The binder, a nanobody, covered a patch of haloacid dehalogenase where helices and their adjoining loops placed leucine and isoleucine side chains among lysines, glutamates and exposed backbone. All structures and outcomes here were computed, not measured, with each edit judged by comparing predicted interfaces.

Target sequence: MDDTLCDYQKAKRNAISKVNHILREHGIDVDQFWKTYRVVEPVLWRQFLDKKIIKKEYRVRRYADPLRSLYEFPEELADELNRVYMKNANCAIELFEDVIPLLKILKEKQIIPVIFTSGPSDGQRDKLKALSLEELVEHIYISEEIGVSKPSVDAFEFVLKKLDAHPEEVLMVGDSLEDDIKGAEQAQIRAVLIDRDHKYQEYAGEKIDTLLDLLPLL

Starting nanobody, numbered sequentially rather than by an antibody scheme: QVQLQESGGGLVQAGGSLRLSCAASGTIDNILSMGWYRQAPGKEREFVAAINWLGSLKYADSVKGRFTISRDNAKNTVYLQMNSLKPEDTAVYYCAVRIFDASLGRGVDYWGQGTQVTVSS

Here is the predicted structure of the unmutated complex.
């Protein structure tokens, strides 16, 4: 979903811009904040993955811990920064312009679109709602909700079983060589890399620049 | 510019029926959903029924089995058949249409002016 169907990098930049505005309003050195953030956040993320802290604590502390030397009330400001970041990263997101045209053609050809995405359920559901994708696509699979994630073969096999589909009936399209392409190929699913930013010039497999480039392959 | 033209409201006795319609016109490429909301005096606007891009139907629990939503795709018109009406159904009913705005990359909601439905005891 992210960077395949929607411009997540633009939404992320906009969210960080809003966070920076709030930091400046409180007289906080923005460069020093992010310098500390980049040191602290990977440690907190690992603790979250190891189940040593819960998701709420991770989301607040990634802002609060950098603020402790910069601001008198770090926890209260951290709550605000987290809400502003999450709102802007997940709710102010935009579809790429080729998505609706592709979905129209898939509907005409009776090809079933499926969303298969990684991440926390709450963040992914917020994006789906903001983008109206739940009104456009019936079959949506989120890694936290199904309990397995790409590139695991189990994740692809779970989705195939839910769709009552054979691997040869399915085409995987994604922007991640590791998670989308390698994962799909291990499950015997044809995979097409979408490379909107031209990062994979040396990739020898099936590659497209826009979603409409799928049409000759369908 | 999107224009929504609602019709079919009025006064009806409890147990009776009404049929609302809403026609969408103007810049209406890529309609994501069409439906109905209602607002009773002193209450917040609440969802009633919708039909989406997929043809999937959604109803509020309070109207299931009594109300039927349908759509004429050729006319871009949504209908609400309201049967077994109750005094509690008295409200202003608003047509709602969500249309994909390519410049925003998202759906945008458009609302009708509303039509009064009054159900007497």
């Amino acid at each position: 979903m992210d960077d395949t169907l929607c411009d997540y990098q633009k939404a992320k930049r906009n969210a960080i811009s809003k966070v920076n505005h709030i930091l400046r309003e409180h007289g906080i050195d923005v460069d020093q904040f992010w310098k500390t953030y980049r040191v602290v956040e990977p440690v907190l993320w690992r603790q979250f993955l190891d189940k040593k802290i819960i998701k709420k604590e991770y989301r607040v502390r990634r802002y609060a811990d950098p603020l402790r030397s910069l601001y008198e009330f770090p926890e209260e400001l951290a709550d605000e920064l987290n809400r502003v970041y999450m709102k802007n990263a997940n709710c102010a997101i935009e579809l790429f312009e080729d998505v609706i045209p592709l979905l129209k053609i898939l509907k005409e050809k009776q090809i079933i679109p499926v969303i298969f995405t990684s991440g926390p359920s709450d963040g992914q559901r917020d994006k789906l709602k903001a983008l109206s994708l739940e009104e456009l696509v019936e079959h949506i699979y989120i890694s936290e909700e199904i309990g397995v994630s790409k590139p695991s073969v189990d994740a692809f096999e779970f989705v195939l079983k839910k769709l009552d589909a054979h691997p040869e009936e399915v085409l995987m399209v994604g922007d991640s060589l590791e998670d989308d392409i390698k994962g799909a190929e291990q499950a015997q699913i044809r995979a097409v890399l979408i490379d909107r930013d031209h990062k994979y010039q040396e990739y020898a497999g099936e590659k497209i620049d826009t979603l409409l480039d799928l049409l000759p392959l369908l | 510019q999107v224009q929504l033209q609602e019709s079919g409201g009025g006064l009806v006795q409890a147990g009776g029926s009404l049929r609302l319609s809403c026609a969408a016109s103007g810049t209406i490429d890529n309609i994501l959903s069409m439906g109905w909301y209602r607002q009773a005096p002193g209450k917040e606007r609440e969802f009633v029924a919708a039909i989406n891009w997929l043809g999937s139907l959604k109803y509020a629990d309070s109207v299931k089995g009594r109300f039927t939503i349908s759509r004429d795709n050729a006319k871009n018109t949504v209908y609400l058949q309201m049967n077994s009406l109750k005094p509690e159904d008295t409200a202003v009913y608003y047509c709602a249409v969500r249309i994909f705005d390519a410049s925003l990359g998202r759906g945008v909601d458009y609302w009708g002016q509303g039509t009064q439905v009054t159900v007497s005891s």

In CDR1, the binder's Asn30 met target Ile100 and Lys104, Leu32 lay against Leu136, and Ser33 hydrogen-bonded to Glu135. In CDR2, Asn52 also touched target Glu135, Trp53 lay between the Ile100–Lys107 helix and Leu136, and Leu54 covered Glu135 to Glu138. From CDR3, Arg98 reached target Ser132 and Glu135, Phe100 rested on Leu95 and Ile100, and Gly105 paired with the backbone of Leu95. Each step edited the parent, meaning the best design up to that point.

Arg106→Trp, in CDR3, underperformed the starting design in silico. The arginine had only grazed target Cys91, Ala92, Ile93 and Ala130. With tryptophan the model could not place the binder reliably, so a poor fit of the rigid ring against this stretch was only a possible explanation.

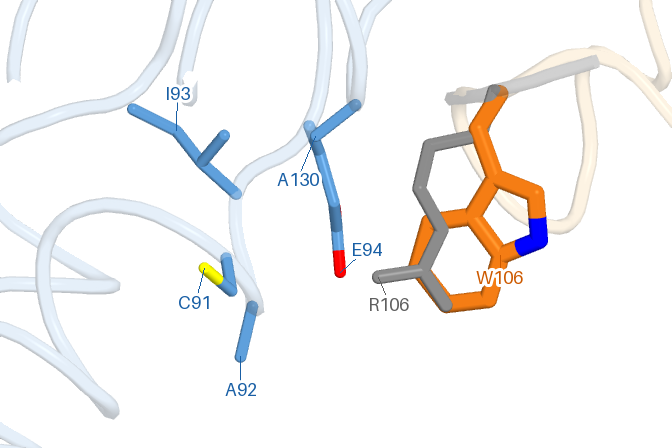
Arg106→Trp, with the old side chain in gray, the new in orange, and target Cys91 to Glu94 and Ala130 in blue. Throughout, dashed lines are the polar contacts of just the one model drawn; only those that persist from model to model count as bonds in the text.

Asn52→Lys, in CDR2, made binding less likely by the model. Asparagine had rested against target Glu135, and the lysine variant had no dependable pose. A positive charge might have complemented the glutamate, but the longer side chain perhaps lacked room.

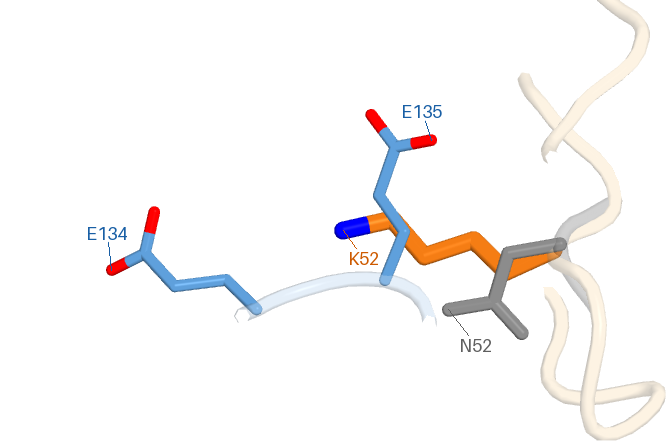
Asn52→Lys beside target Glu134 and Glu135.

Gly105→Tyr, in CDR3, was expected to reduce affinity. Glycine had shared a main-chain hydrogen bond with target Leu95, whereas the tyrosine complex was too uncertain to read. Such pairing brings two backbones close together, which may have left no space for a ring.

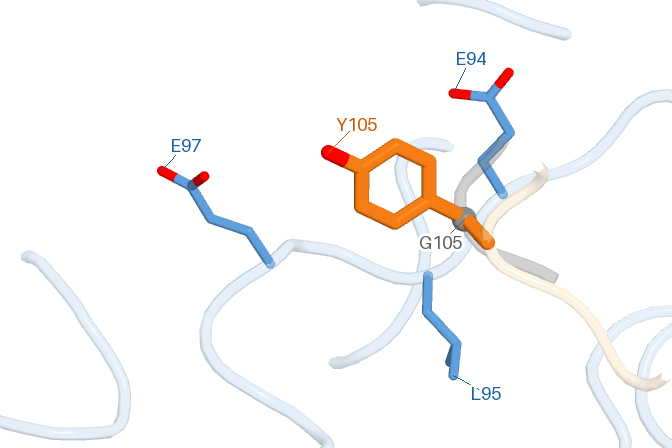
Gly105→Tyr near target Glu94, Leu95 and Glu97.

Leu54→Phe, in CDR2, outperformed the parent in silico and was carried forward. The ring covered the same target residues as leucine, Glu135 through Glu138, while the binder's neighbouring Trp53 gained a backbone-to-backbone hydrogen bond with Glu135. A broader, flatter side chain plausibly seated the loop better on this segment.

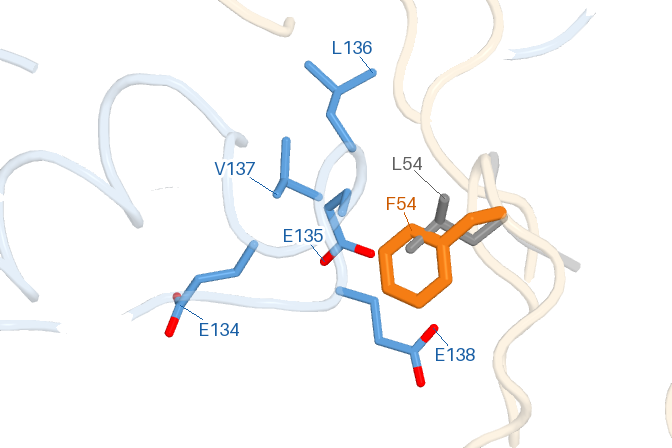
Leu54→Phe alongside target Glu134 through Glu138.

Phe54→Val left the new parent far less likely to bind, by the model. The ring's packing along target Glu135 to Glu138 gave way to an unresolved binding mode. Valine, short and branched near the backbone, probably could not span the surface that leucine and phenylalanine had reached.

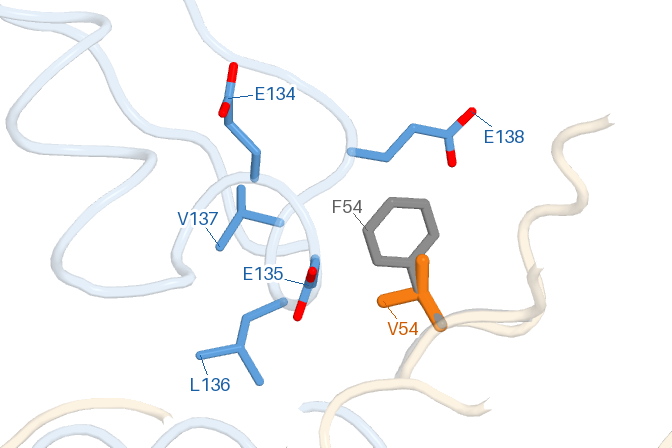
Phe54→Val with the target segment from Glu134 to Glu138.

A large loss of affinity was predicted for Trp53→Tyr. This CDR2 tryptophan had pressed against target Leu103, Lys104 and Leu136, with its backbone bonded to Lys107 and Glu135. Tyrosine yielded no trustworthy placement, suggesting that a smaller, more polar ring could not replace the indole among these aliphatic side chains.

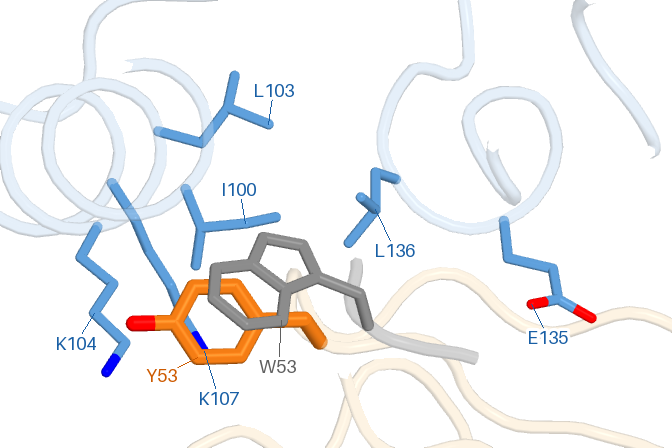
Trp53→Tyr among target Leu103, Lys104, Lys107, Glu135 and Leu136.

Ser33→Met, in CDR1, was expected to enhance affinity and joined Phe54 in the parent. Serine by then only brushed target Glu135, and methionine made no consistent target contact, but the binder's Asn52 gained a hydrogen bond to Glu135. The benefit may therefore have been indirect, arising from how the loops sat together.

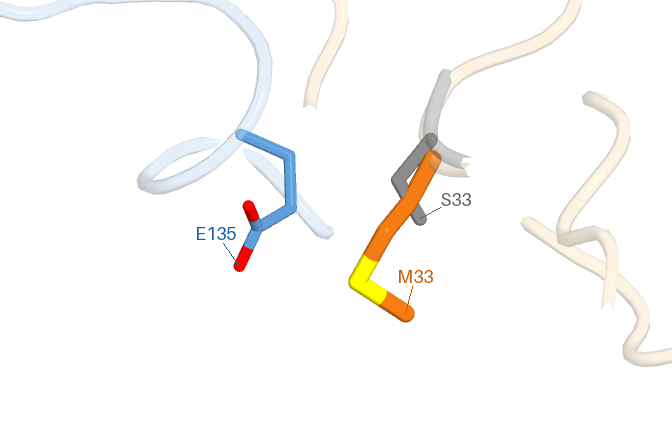
Ser33→Met near target Glu135.

With Arg106→Lys, the design underperformed in silico. In this parent, arginine hydrogen-bonded to the backbone of target Cys91 and Ile93, and lysine kept only the Cys91 bond. Since the charge was unchanged, the difference probably lay in arginine's forked guanidinium group, which can bridge separate carbonyls.

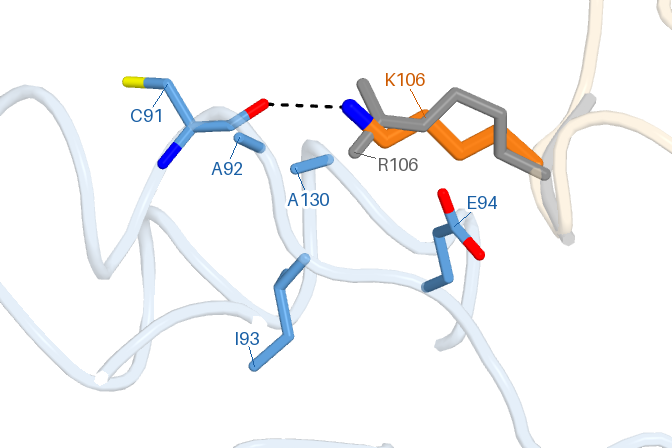
Arg106→Lys facing target Cys91 to Glu94 and Ala130.

Leu32→Ile, in CDR1, made the design far more likely to bind, by the model, and was retained. Leucine had lain against target Leu136, while isoleucine reached Ser132 and Glu135 as well. The binder's Met33 also settled onto Glu135. Moving the branch point toward the backbone apparently improved the fit without adding bulk.

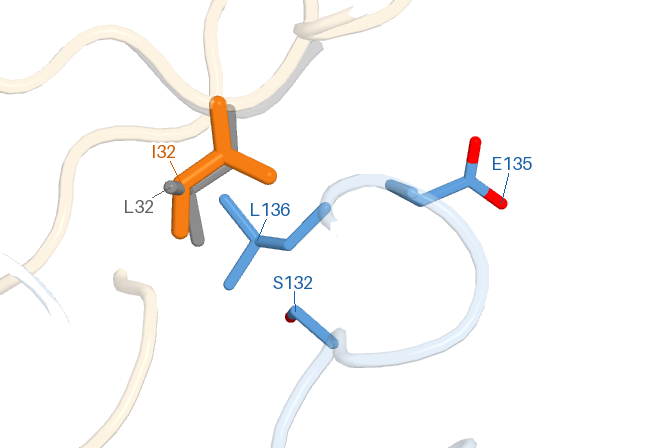
Leu32→Ile with target Ser132, Glu135 and Leu136.

Arg106→Glu sharply underperformed in silico against the parent, which now carried Ile32, Met33 and Phe54. Arginine's bonds to target Cys91 and Ile93 disappeared, glutamate found no lasting partner, and the binder's Arg98 lost its bond to Ser132. A carboxylate cannot donate hydrogen bonds to backbone carbonyls, which likely accounted for much of the drop.

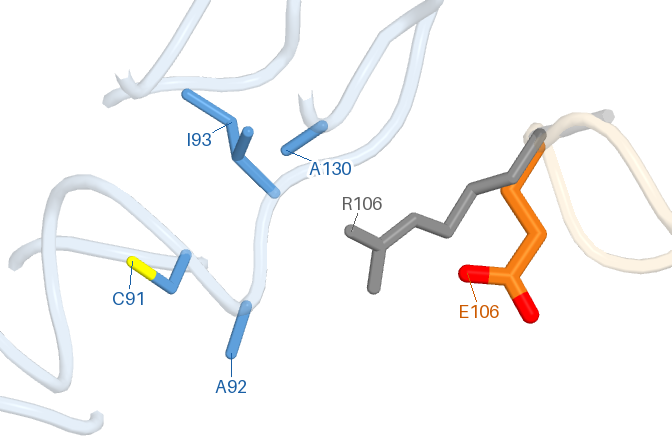
Arg106→Glu near target Cys91, Ala92, Ile93 and Ala130.

Asn52→Leu was expected to reduce affinity greatly. Leucine still touched target Glu135 but could not hydrogen-bond to it. Elsewhere in the binder, Met33 left Glu135, Arg106 lost its Ile93 bond, and Arg98 traded its Ser132 bond for a salt bridge with Glu135. The small amide thus seemed to help organize contacts well beyond its own.

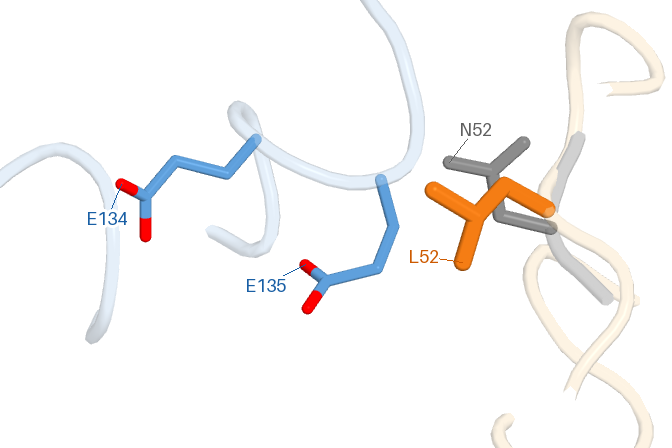
Asn52→Leu next to target Glu134 and Glu135.

By the model, Asn52→Phe also made binding far less likely. Where asparagine had both packed against target Glu135 and bonded to it, phenylalanine produced no credible arrangement of the complex. A bulky nonpolar ring was presumably a poor neighbour for the carboxylate.

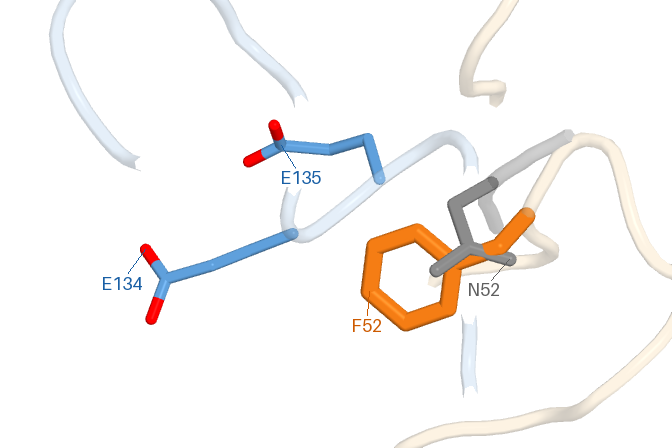
Asn52→Phe with target Glu134 and Glu135.

Phe100→Met, in CDR3, performed about level with the parent in silico, and phenylalanine stayed. Methionine rested on the same target residues, Leu95 and Ile100, although the binder's Arg98 lost its bond to Ser132. This spot appeared to need hydrophobic cover more than aromaticity.

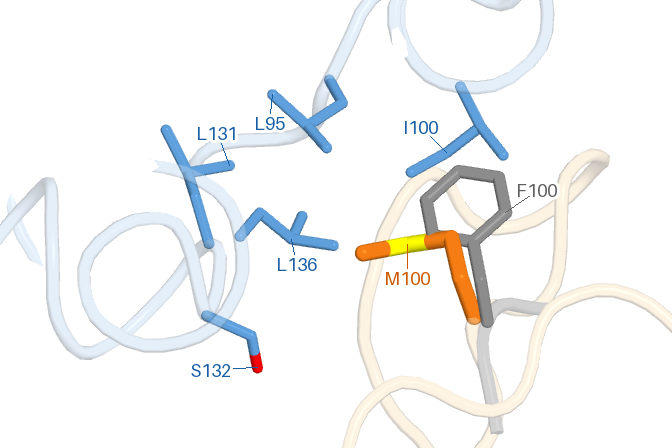
Phe100→Met among target Leu95, Ile100, Leu131, Ser132 and Leu136.

The step Asn52→Tyr underperformed by a wide margin in silico. No reliable pose emerged to compare with asparagine's hold on target Glu135. Tyrosine can donate a hydrogen bond, but its hydroxyl lies much farther from the backbone, so size and reach probably mattered alongside polarity.

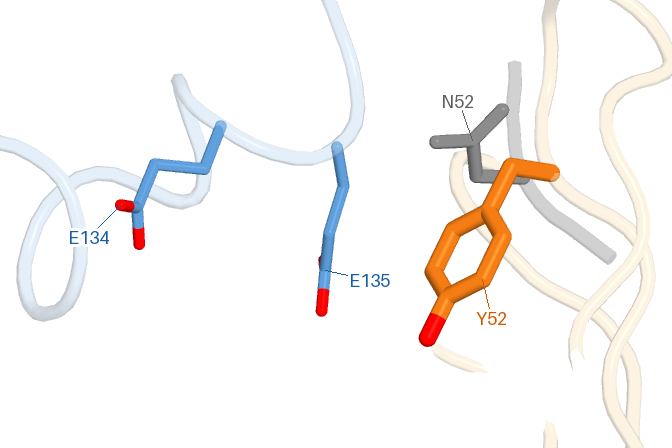
Asn52→Tyr alongside target Glu134 and Glu135.

Predicted affinity fell steeply with Trp53→Leu. The indole had bridged target Leu103, Lys104 and Leu136, and without it the binder's position was uncertain. Taken with the tyrosine result, this implied that neither hydrophobicity nor aromaticity sufficed without tryptophan's large surface.

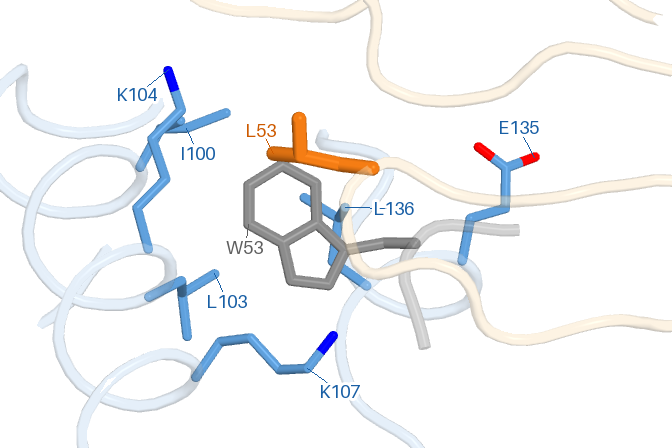
Trp53→Leu amid target Ile100, Leu103, Lys104, Lys107 and Leu136.

Gly107→Gln, in CDR3, was less likely to bind than the parent, by the model. Glycine had lightly contacted target Ser132. Glutamine bonded to the backbone of target Ala130, and the backbone of binder Asp29 gained a bond to Lys104. These added contacts did not explain the decline.

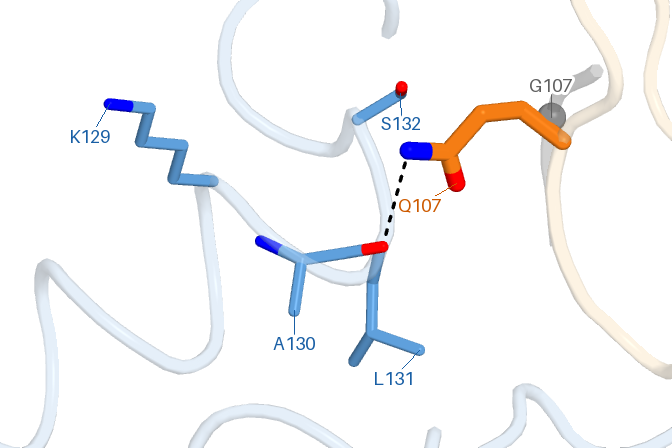
Gly107→Gln beside target Lys129 through Ser132.

Phe54→His underperformed in silico. Histidine preserved the packing along target Glu135 to Glu138 and added a hydrogen bond to the backbone of Glu134, but the binder's Asn52 lost its bond to Glu135. The more polar ring may have disturbed that neighbouring interaction while offering less hydrophobic cover.

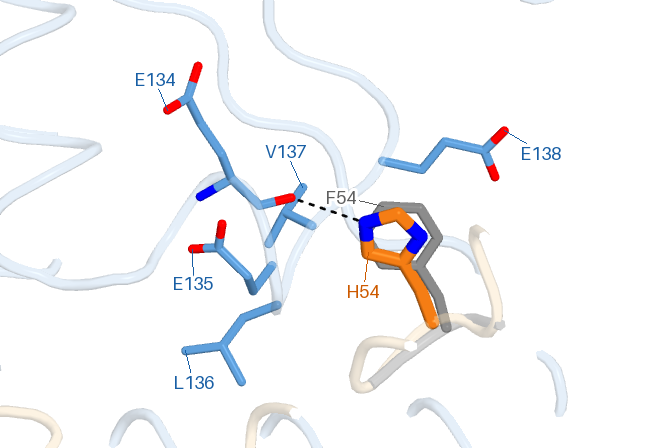
Phe54→His against target Glu134 through Glu138.

Gly105→Ser was expected to cut affinity substantially. Serine touched target Glu94 and bonded to the backbone of Leu95, replacing glycine's main-chain pairing. Binder Arg98 gained packing and a salt bridge with Glu135, and Phe100 reached Ser132. However, Ile32 came away from Ser132, and Glu135 lost both its Met33 packing and its Asn52 bond. Even a small side chain here seemed to shift the binder on the target.

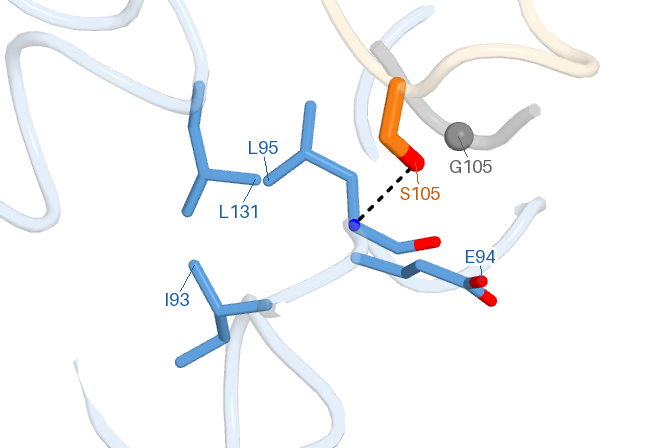
Gly105→Ser near target Ile93, Glu94, Leu95 and Leu131.

The best design overall was Leu32→Ile/Ser33→Met/Leu54→Phe. It far outperformed the starting nanobody in silico, though its interface was predicted with only moderate confidence.

Final sequence: QVQLQESGGGLVQAGGSLRLSCAASGTIDNIIMMGWYRQAPGKEREFVAAINWFGSLKYADSVKGRFTISRDNAKNTVYLQMNSLKPEDTAVYYCAVRIFDASLGRGVDYWGQGTQVTVSS

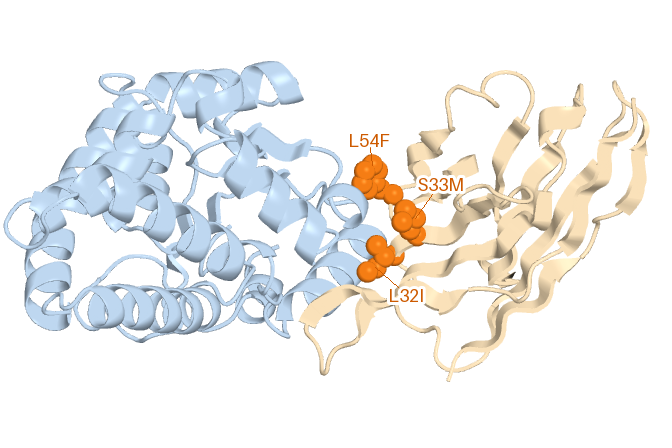
The whole final complex, with the target in pale blue, the binder in pale orange, and the side chains of Ile32, Met33 and Phe54 as orange spheres.

The predictions favored a binder fitted closely around target Glu135 and Leu136. In CDR1, that meant a β-branched isoleucine at position 32 and methionine over serine at 33. In CDR2, it meant a small hydrogen-bonding amide at 52, the full indole of tryptophan at 53, and a broad nonpolar ring at 54. Binder Lys58 also formed a salt bridge with Glu135 in the final model, but like Asn30 and Arg98 it was never edited, so its contribution remained untested.

Along the target stretch from Cys91 to Ile100, the predictions favored a hydrophobic side chain at binder position 100, where phenylalanine and methionine served about equally, glycine at 105 for backbone pairing, and arginine at 106 to bridge the target's carbonyls. Glycine was also preferred to glutamine at 107. The changes to avoid were larger or nonpolar residues at 52, smaller ones at 53, short or polar ones at 54, a side chain at 105 and any of the tested replacements at 106, especially an acid. A new hydrogen bond or salt bridge was not enough to improve predicted binding, and each step that broke the bond between binder Asn52 and target Glu135 fell behind its parent.